Mutating a minibinder against an archaeal ribosomal subunit interface protein

The target was a ribosomal subunit interface protein from unclassified Candidatus Micrarchaeota, possibly just one domain of it: MEIGYMVLRRIKRKARALRGKVFSKLGYVPANVTVSGLKAGEQVFQESVLEECRSSLRKIRKRVRASELKVHVKSSQRGKGRRFEIKGTVILVHGMLHASASDRDLYLALTRVLYELEHAAMHSRK

The starting binder had 70 residues: QSEDDRELQRRYEERGRKRFKQLLDKVEAGPNSKLAKQLKAFVRENGLDRTVPKQDPELRRRLKKLVRGQ

Modelled complex:
Amino acid sequence: MEIGYMVLRRIKRKARALRGKVFSKLGYVPANVTVSGLKAGEQVFQESVLEECRSSLRKIRKRVRASELKVHVKSSQRGKGRRFEIKGTVILVHGMLHASASDRDLYLALTRVLYELEHAAMHSRK
Amino acid sequence: QSEDDRELQRRYEERGRKRFKQLLDKVEAGPNSKLAKQLKAFVRENGLDRTVPKQDPELRRRLKKLVRGQ
């Protein structure tokens, strides 16, 4: 009976889980999603935008071999209003998917971009 | 504008509202957190109505209470 094998396998599983926890607590994020362009006063949105982009990339990867999702946010102040322009790019093995949207509501612009990328992936061949 | 376009817009809005609600839930759970301070600062610079997604009176009320109650 290989009791040592079972213990070693359990230790390896725990080591992988611990490494993930440590990186999360230290603010490290595995590099397959990039969110850039949020200004200093907009950093409150950074984590929620990143989380949504990860969820979106996970959905996209069910349909196509995608290596990366890049999202760039550009904001501008016009009168009393701030507008967000968002550009999204999914890097594929053999090409790219692109989408863009703008709105004064950051989350509305973001969800339009991500939904369009998800839709494009559904119609792409793997 | 077709029926498909209106339905798609509604789905975008629902998805965006859900994300803002999730952010607000986190801030309410840690009202002295860095995230809470950042949200309050953003509201001070941009106004309550520019921060809350499209005319959601409940989320607006929750955010207003957070900003004034801190």

The site was mostly helical. The target's Val44, Phe45, Tyr107 and Tyr115 offered hydrophobic surface, Glu51, Glu52 and Glu118 supplied negative charge, and Arg82 and Arg104 sat at a basic edge. The binder met it with two helices and the loop that follows them.

All structures and effects here were computed, not measured by experiment. Each round mutated the best design so far, called the reference. Mutated residues are always the binder's, and their contact partners are the target's.

Round 1 tried Val52→Ile, at a loop residue with no steady target contact. One would expect this variant to bind about as tightly as the reference, which was retained. Isoleucine made no lasting contact either, so its extra carbon presumably had nothing to work with.

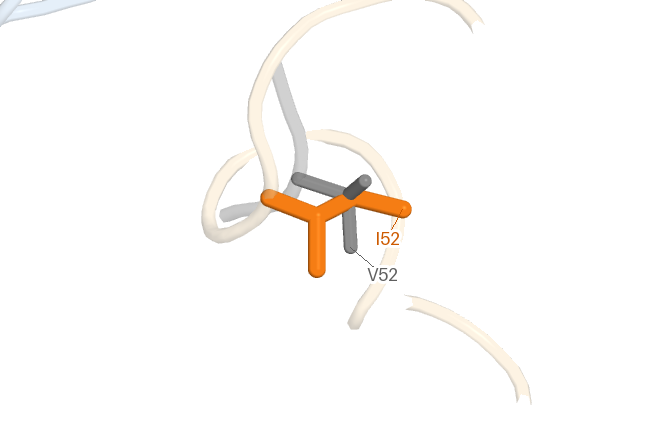
Val52→Ile, with no target residue near enough to draw; close-ups show the old side chain in gray, the new in orange and target residues in blue. Throughout, dashed lines are the polar contacts of just the one model drawn; the text follows the consensus of the predictions, so the two can differ.

Round 2 tried Leu35→Gln in the second helix, where leucine rested against Val44. The predicted effect was weaker binding, and the mutation was dropped. Glutamine only grazed Val44 and Glu47. Elsewhere, a few packing contacts appeared, but the binder's Arg15 lost its salt bridge to Glu118. Reduced hydrophobic cover on Val44 may have mattered in this background.

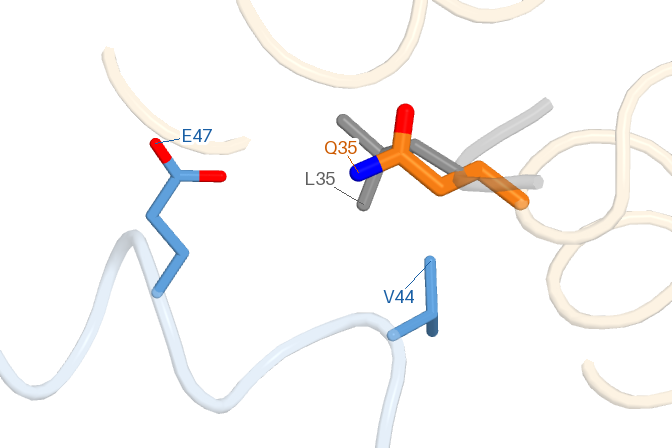
Leu35→Gln beside the target's Val44 and Glu47.

Round 3 tried Leu23→His in the first helix, where leucine lay against both Val44 and Phe45. The binder's predicted hold loosened greatly, so leucine stayed. No reliable bound arrangement emerged. A polar, rigid imidazole was probably a poor substitute for an aliphatic side chain on this greasy patch.

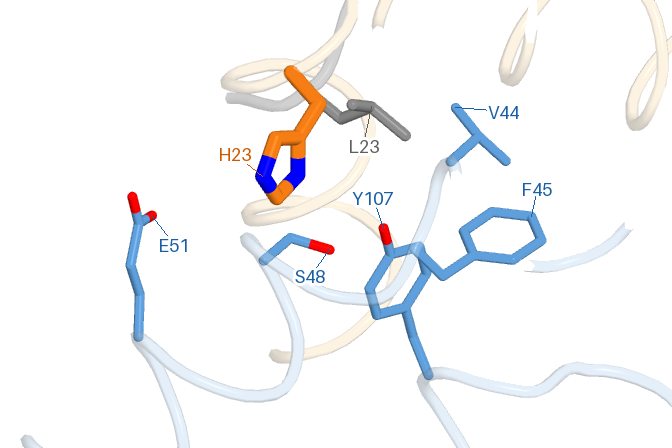
Leu23→His overlaid on the earlier design's pose, with the target's Val44, Phe45, Ser48, Glu51 and Tyr107.

Round 4 tried Leu39→Ala, at another second-helix leucine touching Val44. This variant would be expected to bind far more weakly, and it was discarded. The binder could not be placed with confidence. A lone methyl group may have left a gap against the target or between the binder's own helices.

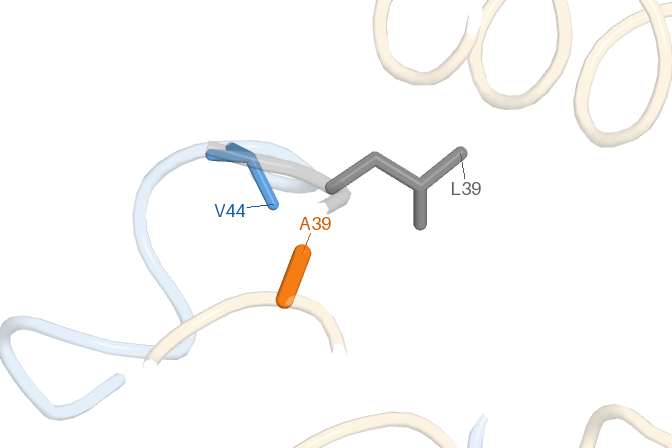
Leu39→Ala next to the target's Val44.

Round 5 tried Gln9→Ile, at a first-helix residue that just brushed Leu108. Binding was predicted to get neither stronger nor weaker, and the reference stood. Isoleucine found no consistent partner, suggesting that the position was too peripheral for added hydrophobicity to help.

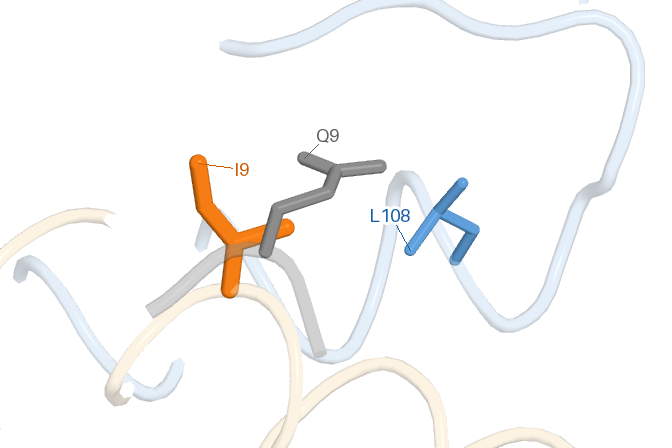
Gln9→Ile near the target's Leu108.

Round 6 tried Arg19→Glu in the first helix. Arginine had leaned on Glu52 and Tyr107 and formed a salt bridge with Glu52. The modelled hold loosened sharply, and the mutation was set aside. The complex had no dependable pose, but a carboxylate facing Glu52 would plausibly be repelled.

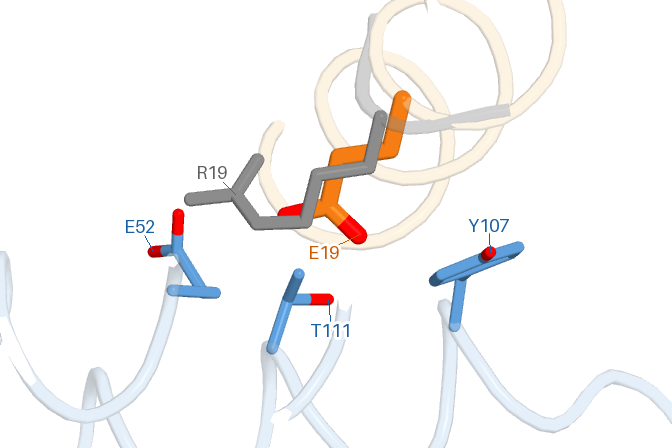
Arg19→Glu superimposed on the earlier design's pose, with the target's Glu52, Tyr107 and Thr111.

Round 7 tried Leu39→Tyr, again replacing the leucine against Val44. The variant was expected to bind much more weakly than the reference, which was kept. No trustworthy placement was found here either. With both a small and a bulky replacement faring badly, this position seemed to need something close to leucine's size and shape.

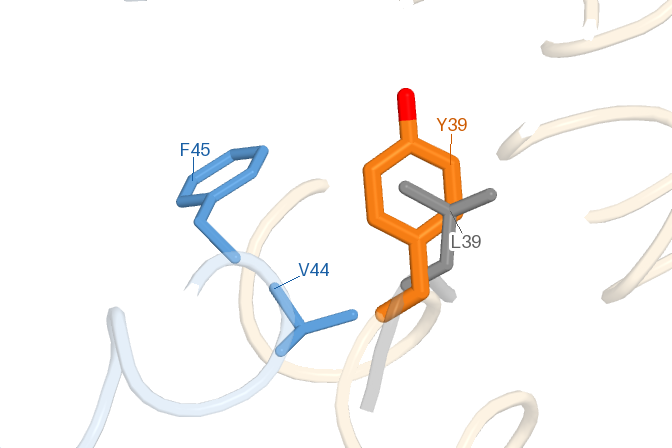
Leu39→Tyr with the target's Val44 and Phe45.

Round 8 tried Tyr12→Asp in the first helix. Tyrosine had contacted Leu108, Thr111, Arg112 and Tyr115, with a backbone hydrogen bond to Thr111. The computed effect on binding was negligible, so the reference stood. Aspartate kept only the packing against Thr111 and Arg112, while the binder's Glu13 settled onto Leu108. That contact, or an acid near Arg112, may have offset the lost ring.

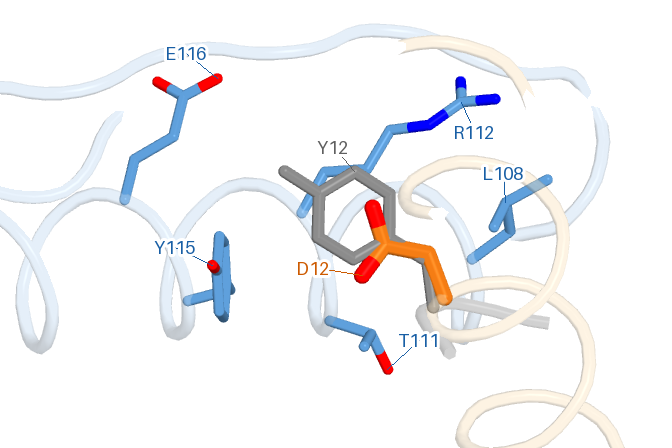
Tyr12→Asp among the target's Leu108, Thr111, Arg112, Tyr115 and Glu116.

Round 9 tried Pro53→Ser in the loop, where proline lightly touched Asp105. The predicted hold loosened, and proline was retained. Serine had no steady contact, and the binder's Arg50 gained one with Lys80. These small changes hardly explained the result, though proline may have been stiffening the loop.

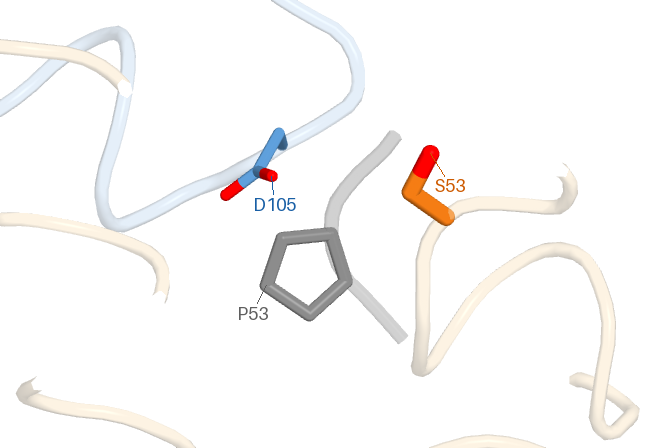
Pro53→Ser near the target's Asp105.

Round 10 tried Glu13→Arg, at a first-helix residue skimming Leu108. The variant would be expected to bind about as tightly, and it was not adopted. Arginine skimmed Leu108 too. The binder's Asn46 gained packing on Arg82, while its Tyr12 lost the hydrogen bond to Thr111. Charge at position 13 apparently mattered little.

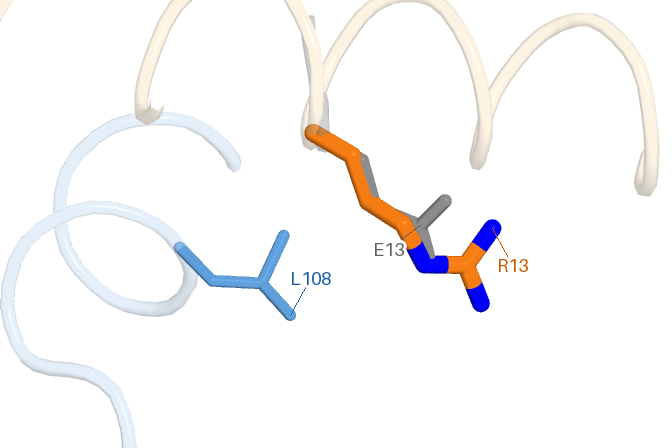
Glu13→Arg near the target's Leu108.

Round 11 tried Arg50→Ser in the loop, where arginine lay against Gly81 and close to the similarly charged Arg104. The predicted effect was stronger binding, and this variant became the reference. Serine hydrogen-bonded to the backbone of Arg82. Removing the repulsion and adding that bond could both have helped, and this single swap could not separate them.

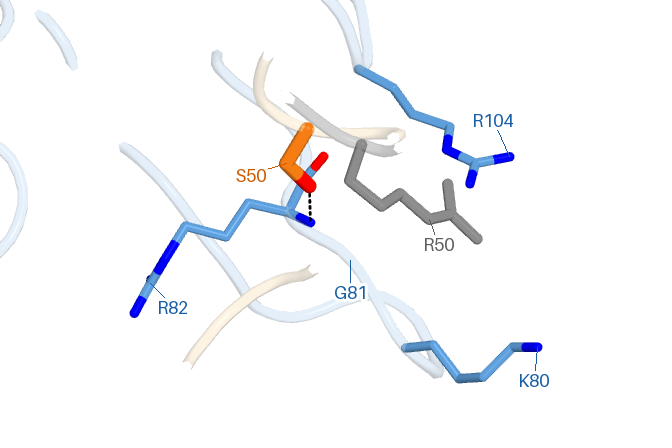
Arg50→Ser with the target's Lys80, Gly81, Arg82 and Arg104.

Round 12 tried Gln38→Glu on the Ser50 reference, at a second-helix glutamine resting on Val44. The computed hold loosened greatly, so glutamine stayed. Glutamate still rested on Val44, and the contacts did not explain the drop. Adding negative charge near the target's acidic helix was one possible cost in this background.

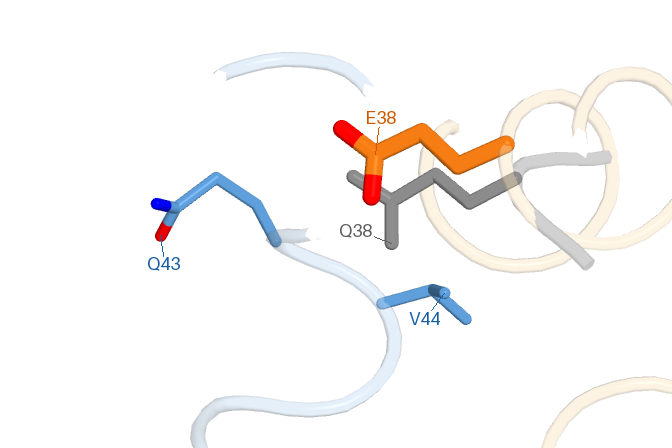
Gln38→Glu beside the target's Gln43 and Val44.

Round 13 tried Arg19→Ala. In this reference, arginine touched Ser48, Glu52 and Tyr107 and still formed its salt bridge with Glu52. One would expect the variant to bind more tightly, and it became the reference, carrying both Ser50 and Ala19. Alanine kept the packing against Glu52 and Tyr107. The binder's Leu39 also reached Phe45, and its Ser50 gained a backbone-to-backbone hydrogen bond with Leu106.

A smaller side chain perhaps let the binder seat better. Since the salt bridge proved dispensable, the trouble with glutamate in round 6 more likely came from introducing an acid than from losing arginine.

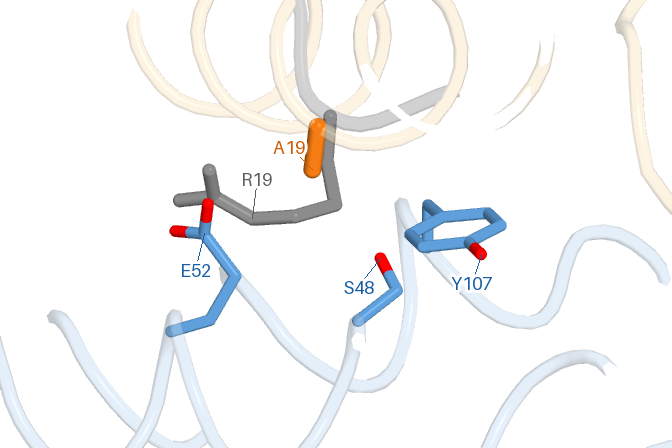
Arg19→Ala with the target's Ser48, Glu52 and Tyr107.

Round 14 tried Leu35→Gln on the new reference, where leucine still lay against Val44. Modelled binding got neither stronger nor weaker, and leucine was kept. Glutamine again made only glancing contact with Val44. Unlike in round 2, this carried no clear cost, perhaps because the interface now had more support elsewhere.

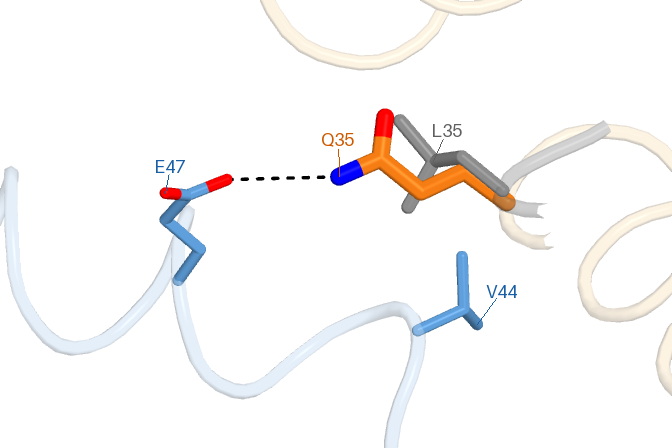
Leu35→Gln in the Ala19/Ser50 background, with the target's Val44 and Glu47.

Round 15 tried Gln38→Glu on that same reference, with glutamine again resting on Val44. The predicted hold was essentially unchanged, and the reference stood. Glutamate kept the Val44 contact, just as in round 12. The two backgrounds differed only at position 19, so Ala19 apparently made the binder more tolerant, although the local contacts did not show how.

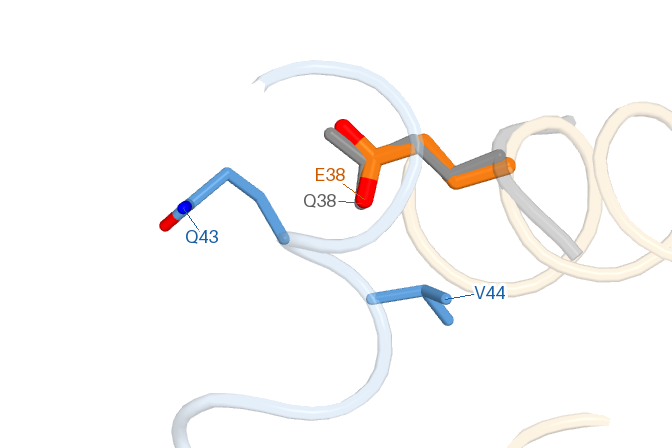
Gln38→Glu in the Ala19/Ser50 background, with the target's Gln43 and Val44.

Round 16 tried Leu8→Lys in the first helix, where leucine sat against Tyr115. The variant would be expected to bind about as tightly as the reference, and the mutation was not carried forward. Lysine also lay against Tyr115, its methylene chain presumably standing in for leucine.

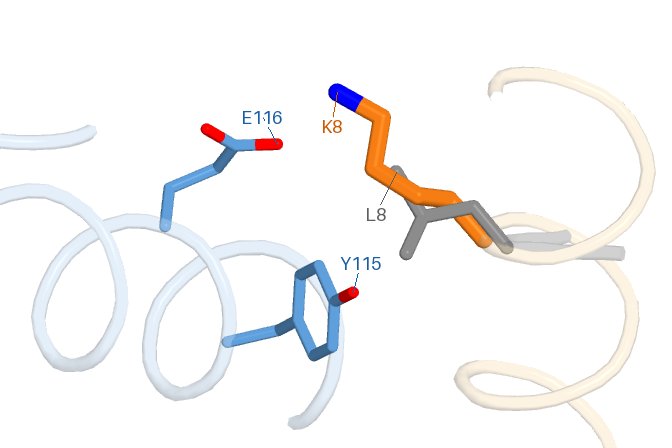
Leu8→Lys beside the target's Tyr115 and Glu116.

Round 17 tried Val52→Ile, with the loop valine now brushing Asp105. Binding was predicted to stay about the same, and valine remained. Isoleucine brushed Asp105 as well. The binder's Leu39 regained contact with Val44, while its Ser50 lost the bond to Leu106. As in round 1, the two branched side chains looked interchangeable.

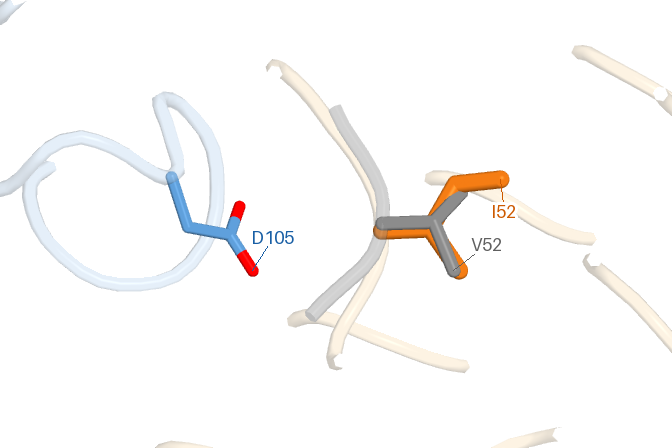
Val52→Ile near the target's Asp105.

The best design overall combined Arg19→Ala and Arg50→Ser. It had a confidently modelled interface and was predicted to bind far more strongly than the starting binder: QSEDDRELQRRYEERGRKAFKQLLDKVEAGPNSKLAKQLKAFVRENGLDSTVPKQDPELRRRLKKLVRGQ

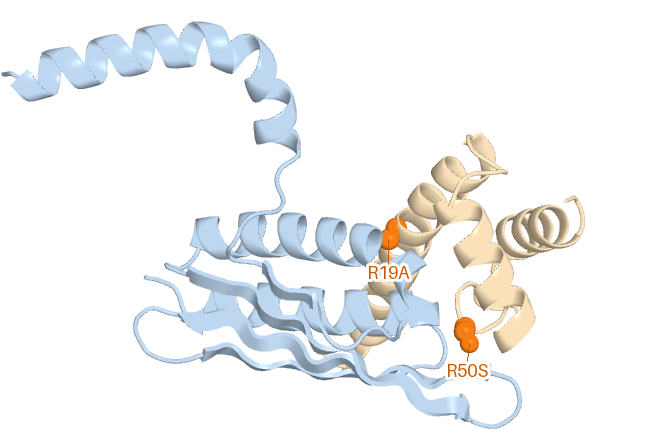
The final complex, with the target in pale blue, the binder in pale orange and the side chains changed from the start as orange spheres.

For this target, the predictions favored hydrophobic cover over its Val44 and Phe45, especially leucines at binder positions 23 and 39. Histidine at 23, and alanine or tyrosine at 39, were the substitutions to avoid. The binder's Leu35 and Gln38 bordered that patch and were the safer choices, though replacements were tolerated in the best background.

The predictions also favored a small, neutral side chain at binder position 19, facing Glu52 and Tyr107, and disfavored an acid there. At position 50 they preferred a short hydrogen-bonding residue that could meet the backbone of Arg82 without bringing positive charge near Arg104. The binder's Pro53 appeared worth keeping, while positions 8, 9, 12, 13 and 52 accepted the substitutions tried.

The final model also placed the binder's Phe20 on Tyr107 and its Phe42 on Phe45 and Phe84. Binder residues Arg11 and Asn46 hydrogen-bonded to Tyr115 and Arg82, and Arg15 and Lys26 formed salt bridges with Glu118 and Glu51. None of those six positions was mutated, so their importance remained untested.